The target was profilin from Tribonema minus.

Target sequence: MSWDAYISTQLTASGVICQAAILGKADMQIYAQEGGFALYPSYQANVTKEDGTEGVETIDEVSEMLAFFTSGGTKMPKFGIRMNQVKYQLLKQAEGPLLYLKCSTGGACVAATNALVIVGIYKGAGNEAQTMQVHCNATVEALADYLRQSGW

Starting minibinder sequence: SNAMRNKGGEVIITVETLRRQLRRMGIDAKEFYEKVKEAAERVEKEGKNPDLEEFLRDMLEMLKVIIKEEEQ

Backbone model:
């Protein structure tokens, strides 16, 4: 089964996850994606700097996520976890690492295996948001479990 | 039902995965069941998203299994 087929049959099939990706953990390069998922290596964003002041910084999502996953989930991104130019709040981090993430328009789940990083993103707020988050988390984690058992 | 499946019959998630998610997020299964039931009723009434409707119904069936097991 191709990486594209894993995404379409296991991640986006229910219609809840609207953006998804499978990346190589060693380089954070996209093997497959749906919904326009990308990591951006250079853009400017308004951030709270280390000294507590507000300002503009250049964000490198690729470098920050690479450092996070290759450290085993200990080297946190400087300006928060960011994917596709969206900043996420970390709801919970578990072994793997496994991340449950929320933003103002939806949320995400990111799971690392030995060789891969698997991403699912949903959009939705209000009454369905918790249901969508639970589905997103369960779906991403299930695919990660399967791929680990398959040697990845 | 103990699993949610795609159109090809492959398992997407299981009761075990769903139970683990509820535990990790600190979500009470009975309370979550009621929220999912309300969401399913709204989606069904709107009639605009049959995939989401099916997903919500499958989740309700898995939650019934979890709740029943907790009562034992």
């Amino acid at each position: 089964m191709s990486w594209d087929a894993y995404i379409s049959t296991q991640l986006t099939a229910s219609g809840v996850i609207c953006q998804a990706a499978i990346l190589g953990k060693a380089d954070m390069q996209i093997y497959a994606q749906e919904g326009g998922f990308a990591l951006y290596p250079s853009y400017q964003a308004n951030v709270t700097k280390e000294d507590g002041t507000e300002g503009v910084e250049t964000i490198d999502e690729v470098s920050e996520m690479l450092a996070f996953f290759t450290s085993g989930g200990t080297k946190m991104p400087k300006f928060g976890i960011r994917m596709n130019q969206v900043k996420y709040q970390l709801l919970k981090q578990a072994e793997g690492p496994l991340l449950y993430l929320k933003c103002s328009t939806g949320g995400a789940c990111v799971a690392a295996t030995n060789a891969l990083v698997i991403v699912g993103i949903y959009k939705g707020a209000g009454n369905e948001a918790q249901t969508m988050q639970v589905h997103c988390n369960a779906t991403v984690e299930a695919l990660a479990d399967y791929l680990r058992q398959s040697g990845w | 039902s103990n699993a949610m499946r795609n159109k090809g019959g492959e398992v997407i998630i299981t009761v075990e995965t769903l139970r683990r998610q509820l535990r990790r997020m600190g979500i009470d299964a009975k309370e979550f069941y009621e929220k999912v039931k309300e969401a399913a009723e709204r989606v069904e009434k709107e009639g605009k998203n049959p995939d989401l409707e099916e997903f919500l119904r499958d989740m309700l069936e898995m939650l019934k299994v979890i709740i029943k097991e907790e009562e034992q």

All the structures and outcomes described here were predicted by computation, and none was measured in an experiment.

## Mutant 1: positions 27 and 42

With isoleucine 27 changed to valine and arginine 42 to leucine, predicted binding deteriorated sharply from that of the starting design, the first parent. The binder's Ile27, in a loop, had rested against target Gln130, and Arg42, in helix 2, had formed a salt bridge with target Glu128. Valine has a shorter reach and leucine has no charge, so either edit could have done harm. The mutant could not be placed reliably on the target, leaving its contacts unknown.

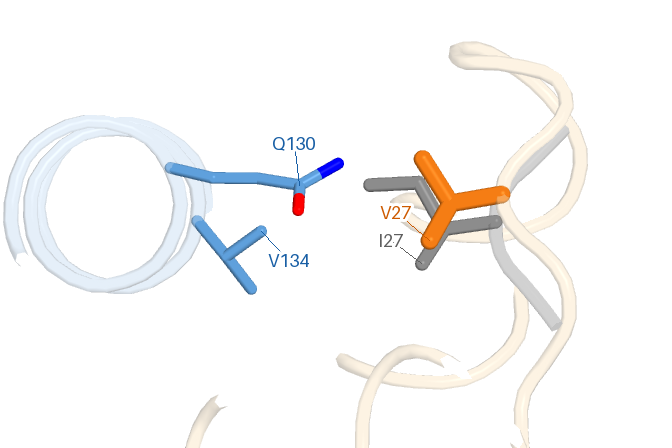
Isoleucine 27 to valine near target Gln130 and Val134, with the old side chain gray, the new one orange and target residues blue. Throughout, dashed lines are the polar contacts of just the one model drawn; the discussion ignores those that don't recur across predictions.

## Mutant 2: positions 25 and 52

Methionine 25 to arginine and leucine 52 to lysine produced looser predicted binding than the parent's. In helix 1, Arg25 kept methionine's contact with target Tyr100 and added a hydrogen bond to Gln133. In helix 3, Leu52 had only grazed target Ser14 and Val16, whereas Lys52 paired with Glu128 and lay against Met132. The binder's Gln21 shifted, losing its hydrogen bond to target Glu141. The new polar contacts may not have repaid the cost of drawing charged groups out of water.

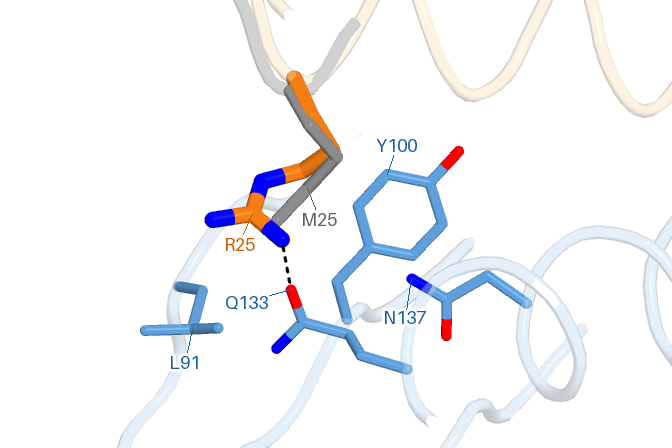
Methionine 25 to arginine, with target Leu91, Tyr100, Gln133 and Asn137.

## Mutant 3: positions 42 and 55

Changing arginine 42 to isoleucine and phenylalanine 55 to tyrosine lowered the predicted affinity. The salt bridge to target Glu128 disappeared, and Ile42 found no lasting partner. In helix 3, Tyr55 still met target Ser14 and His135 but lost phenylalanine's contact with Val16. Both mutants with a hydrophobic residue at 42 had now fared poorly, suggesting that the charge mattered, although each carried a second edit.

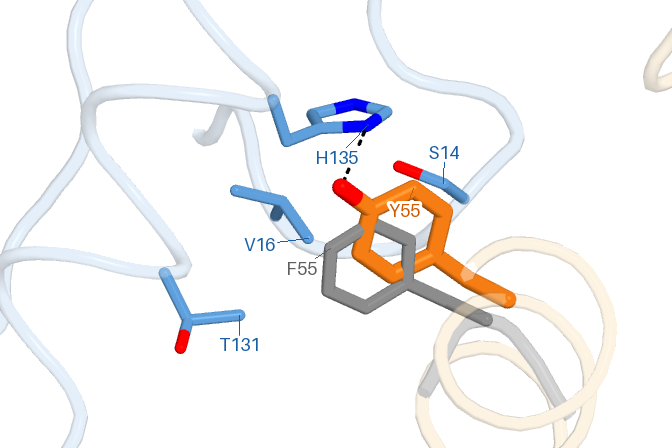
Phenylalanine 55 to tyrosine, with target Ser14, Val16, Thr131 and His135.

## Mutant 4: position 52

The binder was changed by leucine 52 to alanine, and the predicted result was impaired binding. Leucine's faint contact with target Ser14 and Val16 vanished, while binder Ile13 gained one with target His135. So little was lost that the contacts hardly explained the outcome. Leucine may have supported the binder's own helical packing, a role that neither alanine nor lysine would fill well.

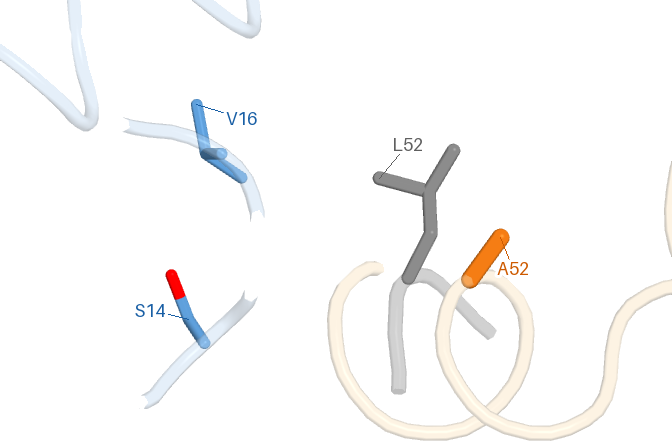
Leucine 52 to alanine, with target Ser14 and Val16.

## Mutant 5: positions 12 and 59

For the mutant with isoleucine 12 changed to serine and methionine 59 to threonine, binding probably weakened. Ile12, in the binder's N-terminal loop, had brushed target Thr9, Gln10, Ala13, Thr139 and Ala142, and Met59, in helix 3, had leaned on target His135. Both replacements were smaller and more polar, but no dependable model of the complex emerged to show which mattered.

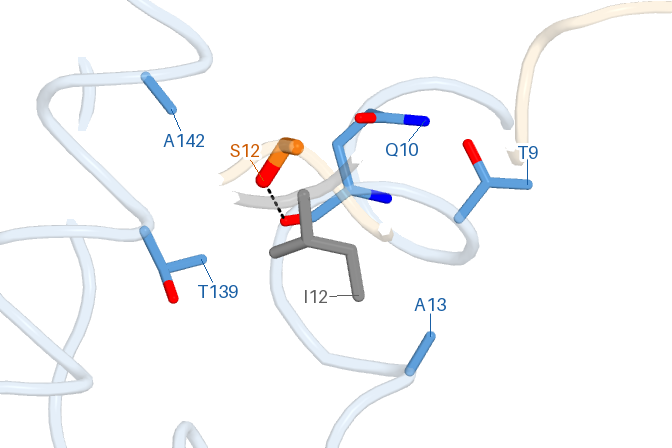
Isoleucine 12 to serine, with target Thr9, Gln10, Ala13, Thr139 and Ala142.

## Mutant 6: position 17

Threonine 17 to phenylalanine gave looser modelled binding than the parent's. Thr17, in helix 1, had sat against target Ala138. The ring lay instead across Glu141, Ala142 and Asp145, and the binder's Asn6 lost its hydrogen bond to the backbone of target Thr9. A bulky nonpolar group was probably a poor neighbor for carboxylates, which prefer water or polar partners.

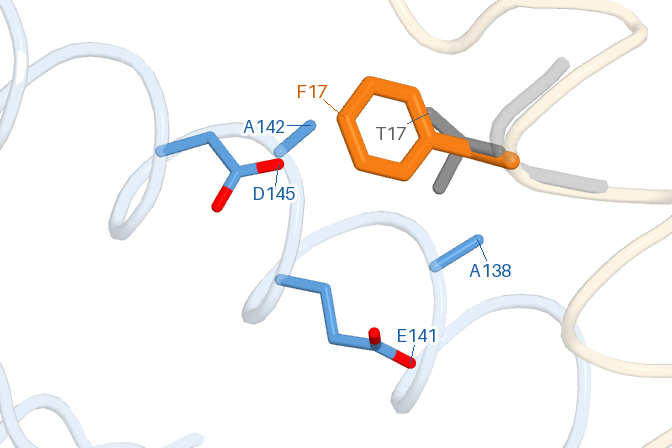
Threonine 17 to phenylalanine, with target Ala138, Glu141, Ala142 and Asp145.

## Mutant 7: positions 12 and 24

Isoleucine 12 to leucine and arginine 24 to glutamate reduced the computed affinity. Leu12 settled against target Gln10. Arg24, in helix 1, had lain along target Lys92 and Tyr100, hydrogen-bonded to that tyrosine and formed a salt bridge with Glu141. Glu24 traded all this for a salt bridge to Lys92. A negative charge so near Glu141 may have been unfavorable, though its effect could not be separated from that of Leu12.

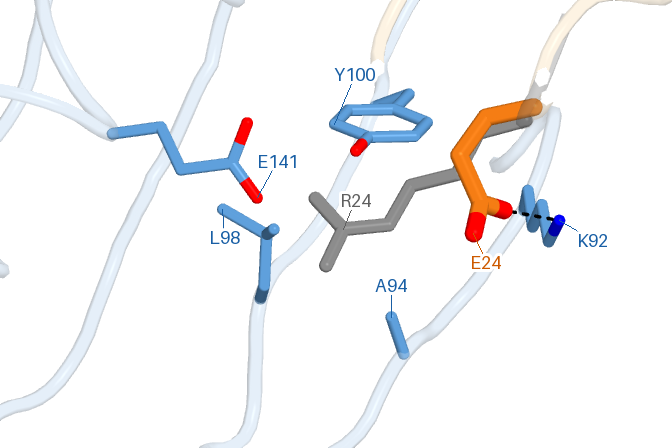
Arginine 24 to glutamate, with target Lys92, Ala94, Leu98, Tyr100 and Glu141.

## Mutant 8: positions 13 and 35

The binder received isoleucine 13 to arginine and lysine 35 to leucine, and a severe loss of predicted binding followed. Ile13, in the N-terminal loop, had covered target Ala138 and Thr139, while Lys35, in helix 2, had scarcely reached target Gln130. A long, charged side chain plausibly suited that small, largely nonpolar patch poorly, but the mutant's position on the target was too uncertain to confirm this.

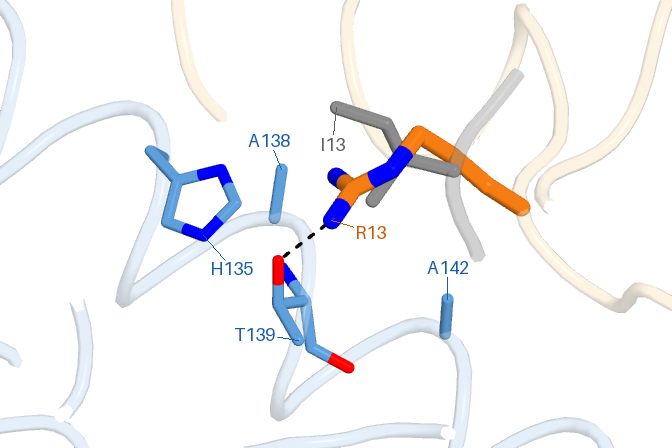
Isoleucine 13 to arginine, with target His135, Ala138, Thr139 and Ala142.

## Mutant 9: position 36

For the valine 36 to glutamate mutant, predicted binding deteriorated. Both side chains, in helix 2, made only glancing contact with target Thr131, yet distant contacts shifted. Binder Thr17 moved from target Ala138 to Glu141, and hydrogen bonds from binder Asn6 to target Thr9 and from binder Gln21 to target Tyr100 were lost. The new charge may have disturbed the binder's own packing and thus its seating.

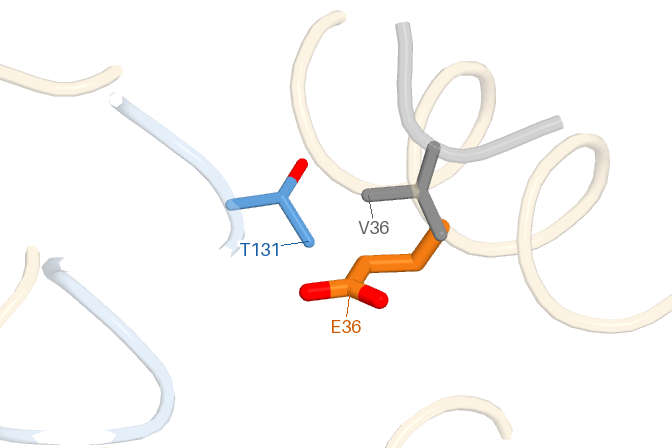
Valine 36 to glutamate, with target Thr131.

## Mutant 10: positions 24 and 59

Arginine 24 to lysine and methionine 59 to asparagine produced predicted binding about equivalent to the parent's, and the parent was retained. Lys24 preserved the salt bridge to target Glu141 and gave up Tyr100, making a backbone hydrogen bond with Lys92. Asn59 touched target Thr131 instead of His135. Binder Gln21, Leu22 and Met25 all gained contact with target Val134, perhaps offsetting losses that included the bridge from binder Arg20 to target Glu141.

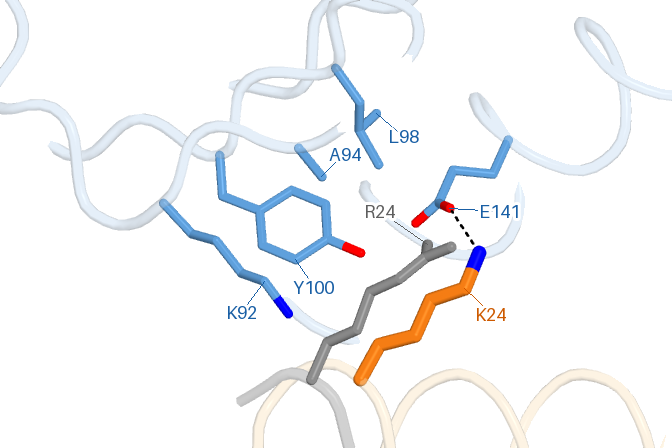
Arginine 24 to lysine, with target Lys92, Ala94, Leu98, Tyr100 and Glu141.

## Mutant 11: positions 4 and 10

Methionine 4 to leucine and glutamate 10 to threonine left the predicted affinity essentially unchanged, and neither was kept. Both lay in the N-terminal loop. Leu4 lost methionine's marginal contact with target His135, and Thr10 only brushed target Gln10, to which glutamate had hydrogen-bonded. Binder Asn6 also released target Thr9. These peripheral bonds probably contributed little, since water can satisfy exposed polar groups nearly as well.

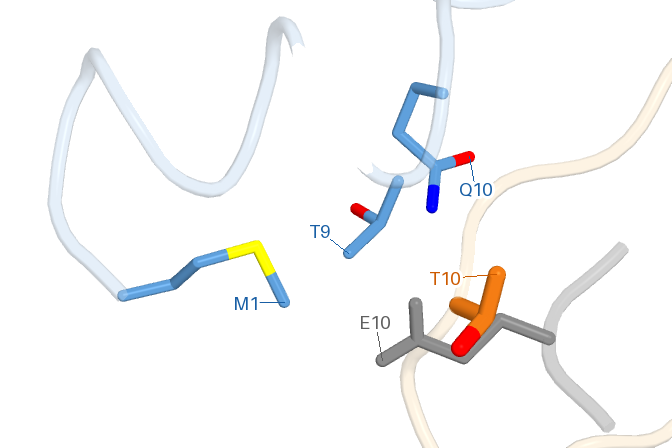
Glutamate 10 to threonine, with target Met1, Thr9 and Gln10.

## Mutant 12: positions 13 and 21

The binder was altered by isoleucine 13 to valine and glutamine 21 to arginine, and predicted binding was greatly impaired. Gln21, in helix 1, had occupied the middle of the interface, hydrogen-bonding to target Tyr100, Asn137 and Glu141 and touching Ala138. Arginine may have been too large for this site, while valine shortened the side chain over target Ala138 and Thr139. No trustworthy arrangement of the complex was found to distinguish these effects.

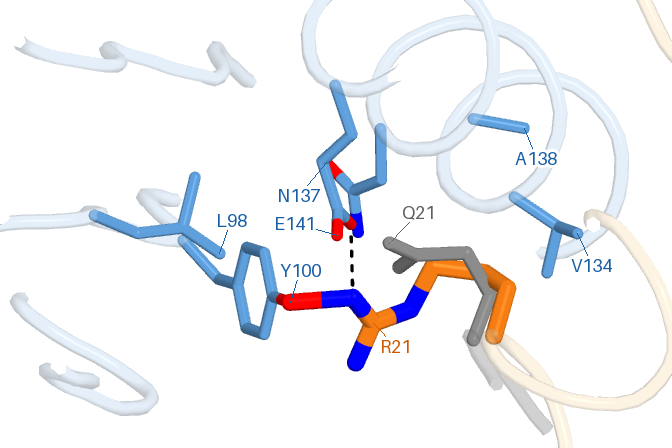
Glutamine 21 to arginine, with target Leu98, Tyr100, Val134, Asn137, Ala138 and Glu141.

## Mutant 13: positions 13 and 32

With isoleucine 13 changed to leucine and phenylalanine 32 to tyrosine, binding probably became much weaker. Phe32, in helix 2, had fitted against target Gln130, Thr131 and Val134, where an added hydroxyl might have been crowded or left without a partner. Leucine, branching farther from the backbone than isoleucine, might also have fitted target Ala138 and Thr139 less well. Both explanations remained conjecture, because the mutant had no reliable bound structure.

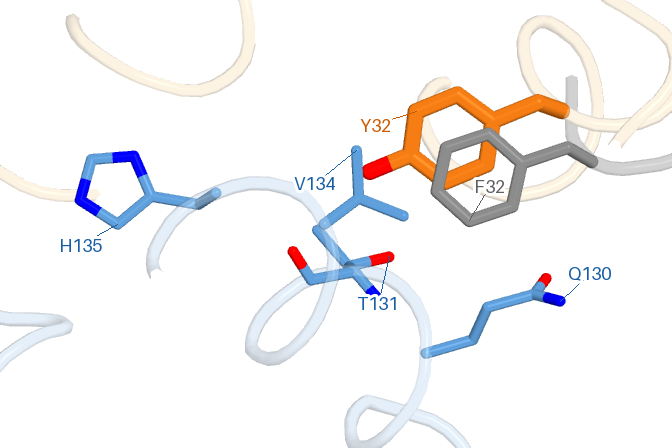
Phenylalanine 32 to tyrosine, with target Gln130, Thr131, Val134 and His135.

## Mutant 14: position 21

Glutamine 21 to valine produced far tighter predicted binding, and this mutant became the parent. Valine gave up the hydrogen bonds to target Tyr100, Asn137 and Glu141 and nestled against Val134, Asn137 and Ala138. The N-terminal loop also rearranged, with binder Asn6 and Val11 meeting target Gln10 as Glu10 let go.

This single edit suggested that the central site preferred a compact hydrophobic group. A buried amide must shed its water, and its new hydrogen bonds may only recover that cost, whereas valine could cover the nonpolar surface of target Val134 and Ala138 without such a penalty. The same reading fitted the poor result with arginine here.

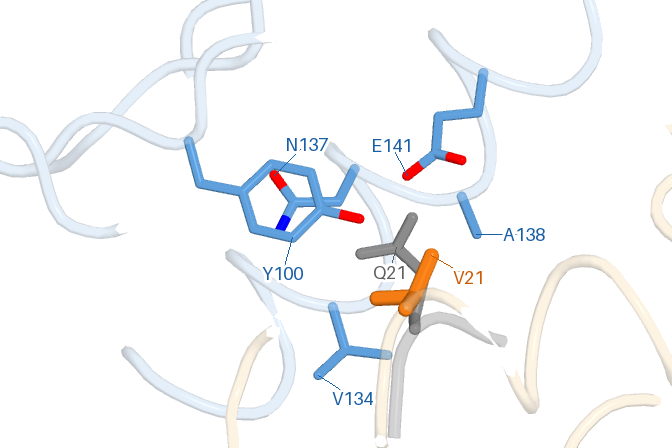
Glutamine 21 to valine, with target Tyr100, Val134, Asn137, Ala138 and Glu141.

## Mutant 15: positions 22 and 27

In the new parent, leucine 22 to asparagine and isoleucine 27 to serine lowered the predicted affinity drastically. Leu22, in helix 1, had pressed on target Val134, but Asn22 made no persistent contact. Ser27 replaced isoleucine's packing against target Gln130 with a hydrogen bond. Together the edits probably stripped away hydrophobic cover beside the central site, for which that bond was poor compensation.

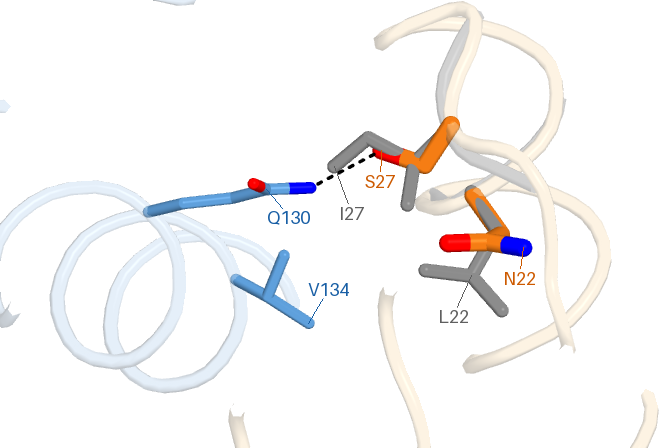
Leucine 22 to asparagine and isoleucine 27 to serine, with target Gln130 and Val134.

## Mutant 16: positions 20 and 24

Arginine 20 to lysine and arginine 24 to leucine had no clear net effect on predicted binding, so the parent stood. In helix 1, Lys20 kept the salt bridge to target Glu141 but not that to Asp145. Leu24 stayed against target Lys92 and Tyr100, losing arginine's polar bonds and its reach to Ala94 and Leu98. Position 24 thus appeared able to do without a positive charge, at least while position 20 supplied one.

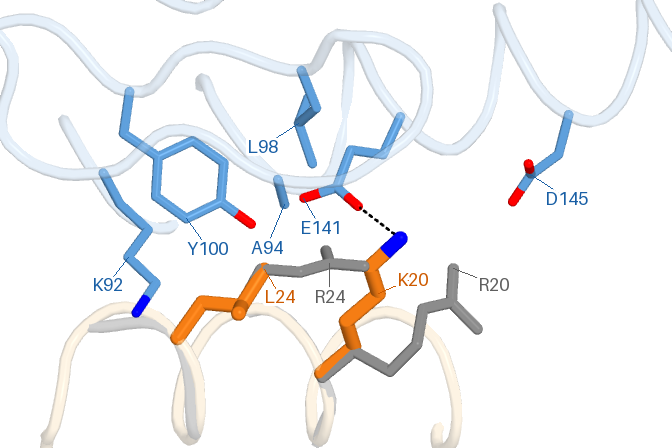
Arginine 20 to lysine and arginine 24 to leucine, with target Lys92, Ala94, Leu98, Tyr100, Glu141 and Asp145.

## Mutant 17: positions 13 and 55

For the mutant with isoleucine 13 changed to valine and phenylalanine 55 to methionine, predicted binding improved, and both edits were carried forward. In the parent, Ile13 had contacted target Ala138 and Phe55 target His135. Val13 added Thr139, and Met55 added Ser14. Binder Thr17 gained target Glu141 and Ala142, while the N-terminal loop left target Gln10 and regained its bond to Thr9.

The smaller valine and flexible methionine may have allowed a closer fit, though neither was tried alone. Val13 had also been present in mutant 12, which pointed to Arg21 as the likelier cause of that decline.

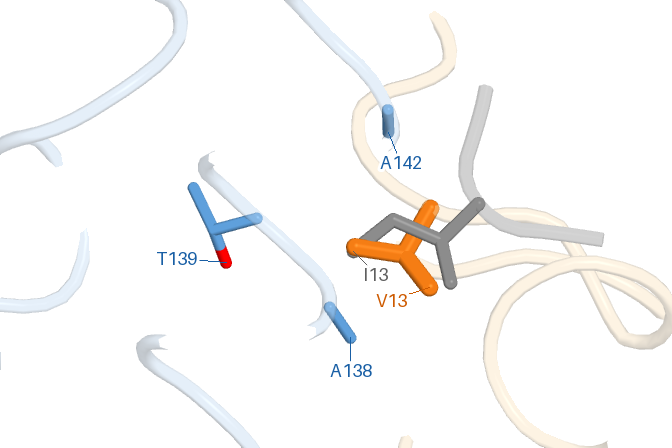
Isoleucine 13 to valine, with target Ala138, Thr139 and Ala142.

## Mutant 18: positions 17 and 39

Threonine 17 to glutamine and alanine 39 to tryptophan produced tighter predicted binding than the parent's, and both were kept. Gln17 retained only target Ala142 of threonine's partners, releasing Ala138 and Glu141. In helix 2, Ala39 had hardly reached target Glu128, whereas Trp39 spread over Glu128, Thr131 and Met132. The indole plausibly covered unused surface, and glutamine may have suited the acidic surroundings better than phenylalanine had, but their contributions were not separated.

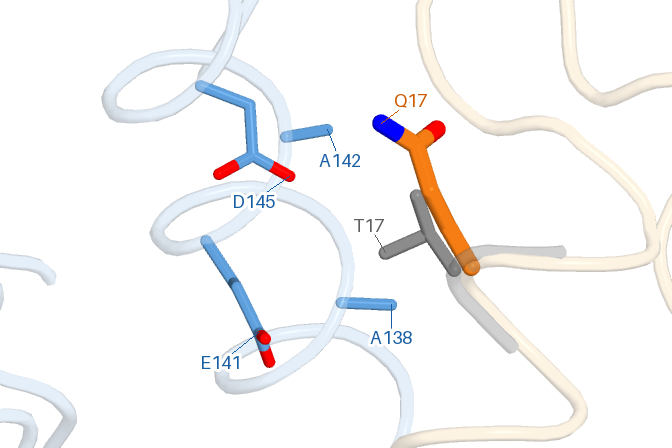
Threonine 17 to glutamine, with target Ala138, Glu141, Ala142 and Asp145.

## What the predictions favored

Mutant 18 was the best design, with a confidently modelled interface and much stronger predicted binding than the starting design. It carried Val13, Gln17, Val21, Trp39 and Met55.

Final sequence: SNAMRNKGGEVIVTVEQLRRVLRRMGIDAKEFYEKVKEWAERVEKEGKNPDLEEMLRDMLEMLKVIIKEEEQ

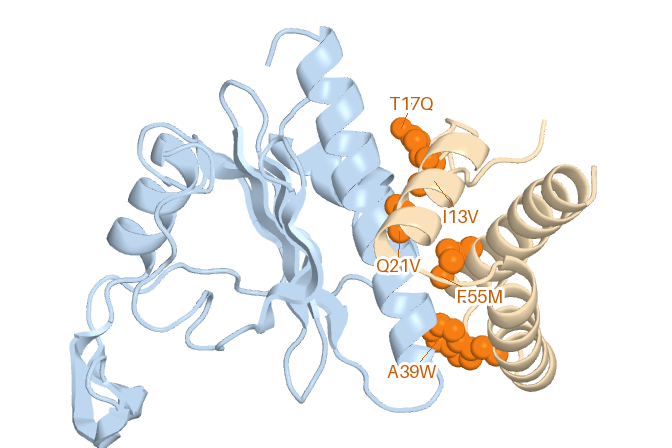
The final complex, with the target pale blue, the binder pale orange and side chains that differ from the start as orange spheres.

The predictions favored hydrophobic cover along the target helix from Glu128 to Asp145. The clearest preference was for a compact nonpolar residue at binder position 21, against target Val134 and Ala138. Around it, binder Leu22, Met25, Ile27 and Phe32 covered the region of target Tyr100, Gln130 and Val134. On evidence from paired edits, the models also favored a small branched residue at 13 over target Ala138 and Thr139, a large aromatic at 39 over Thr131 and Met132, and methionine at 55 against Ser14 and His135.

Polar groups were best placed at the rim: a positive charge at binder position 20 facing target Glu141 and Asp145, arginine at 42 facing Glu128, and glutamine at 17 beside Ala142. Position 24 tolerated lysine or leucine, and the polar contacts of the N-terminal loop seemed dispensable.

Single edits argued against phenylalanine at binder position 17, glutamate at 36 and alanine at 52. Paired edits cast doubt on arginine at 13, 21 or 25, glutamate at 24 and tyrosine at 32. Above all, the predictions discouraged trading hydrophobic packing near target Val134 for hydrogen bonds.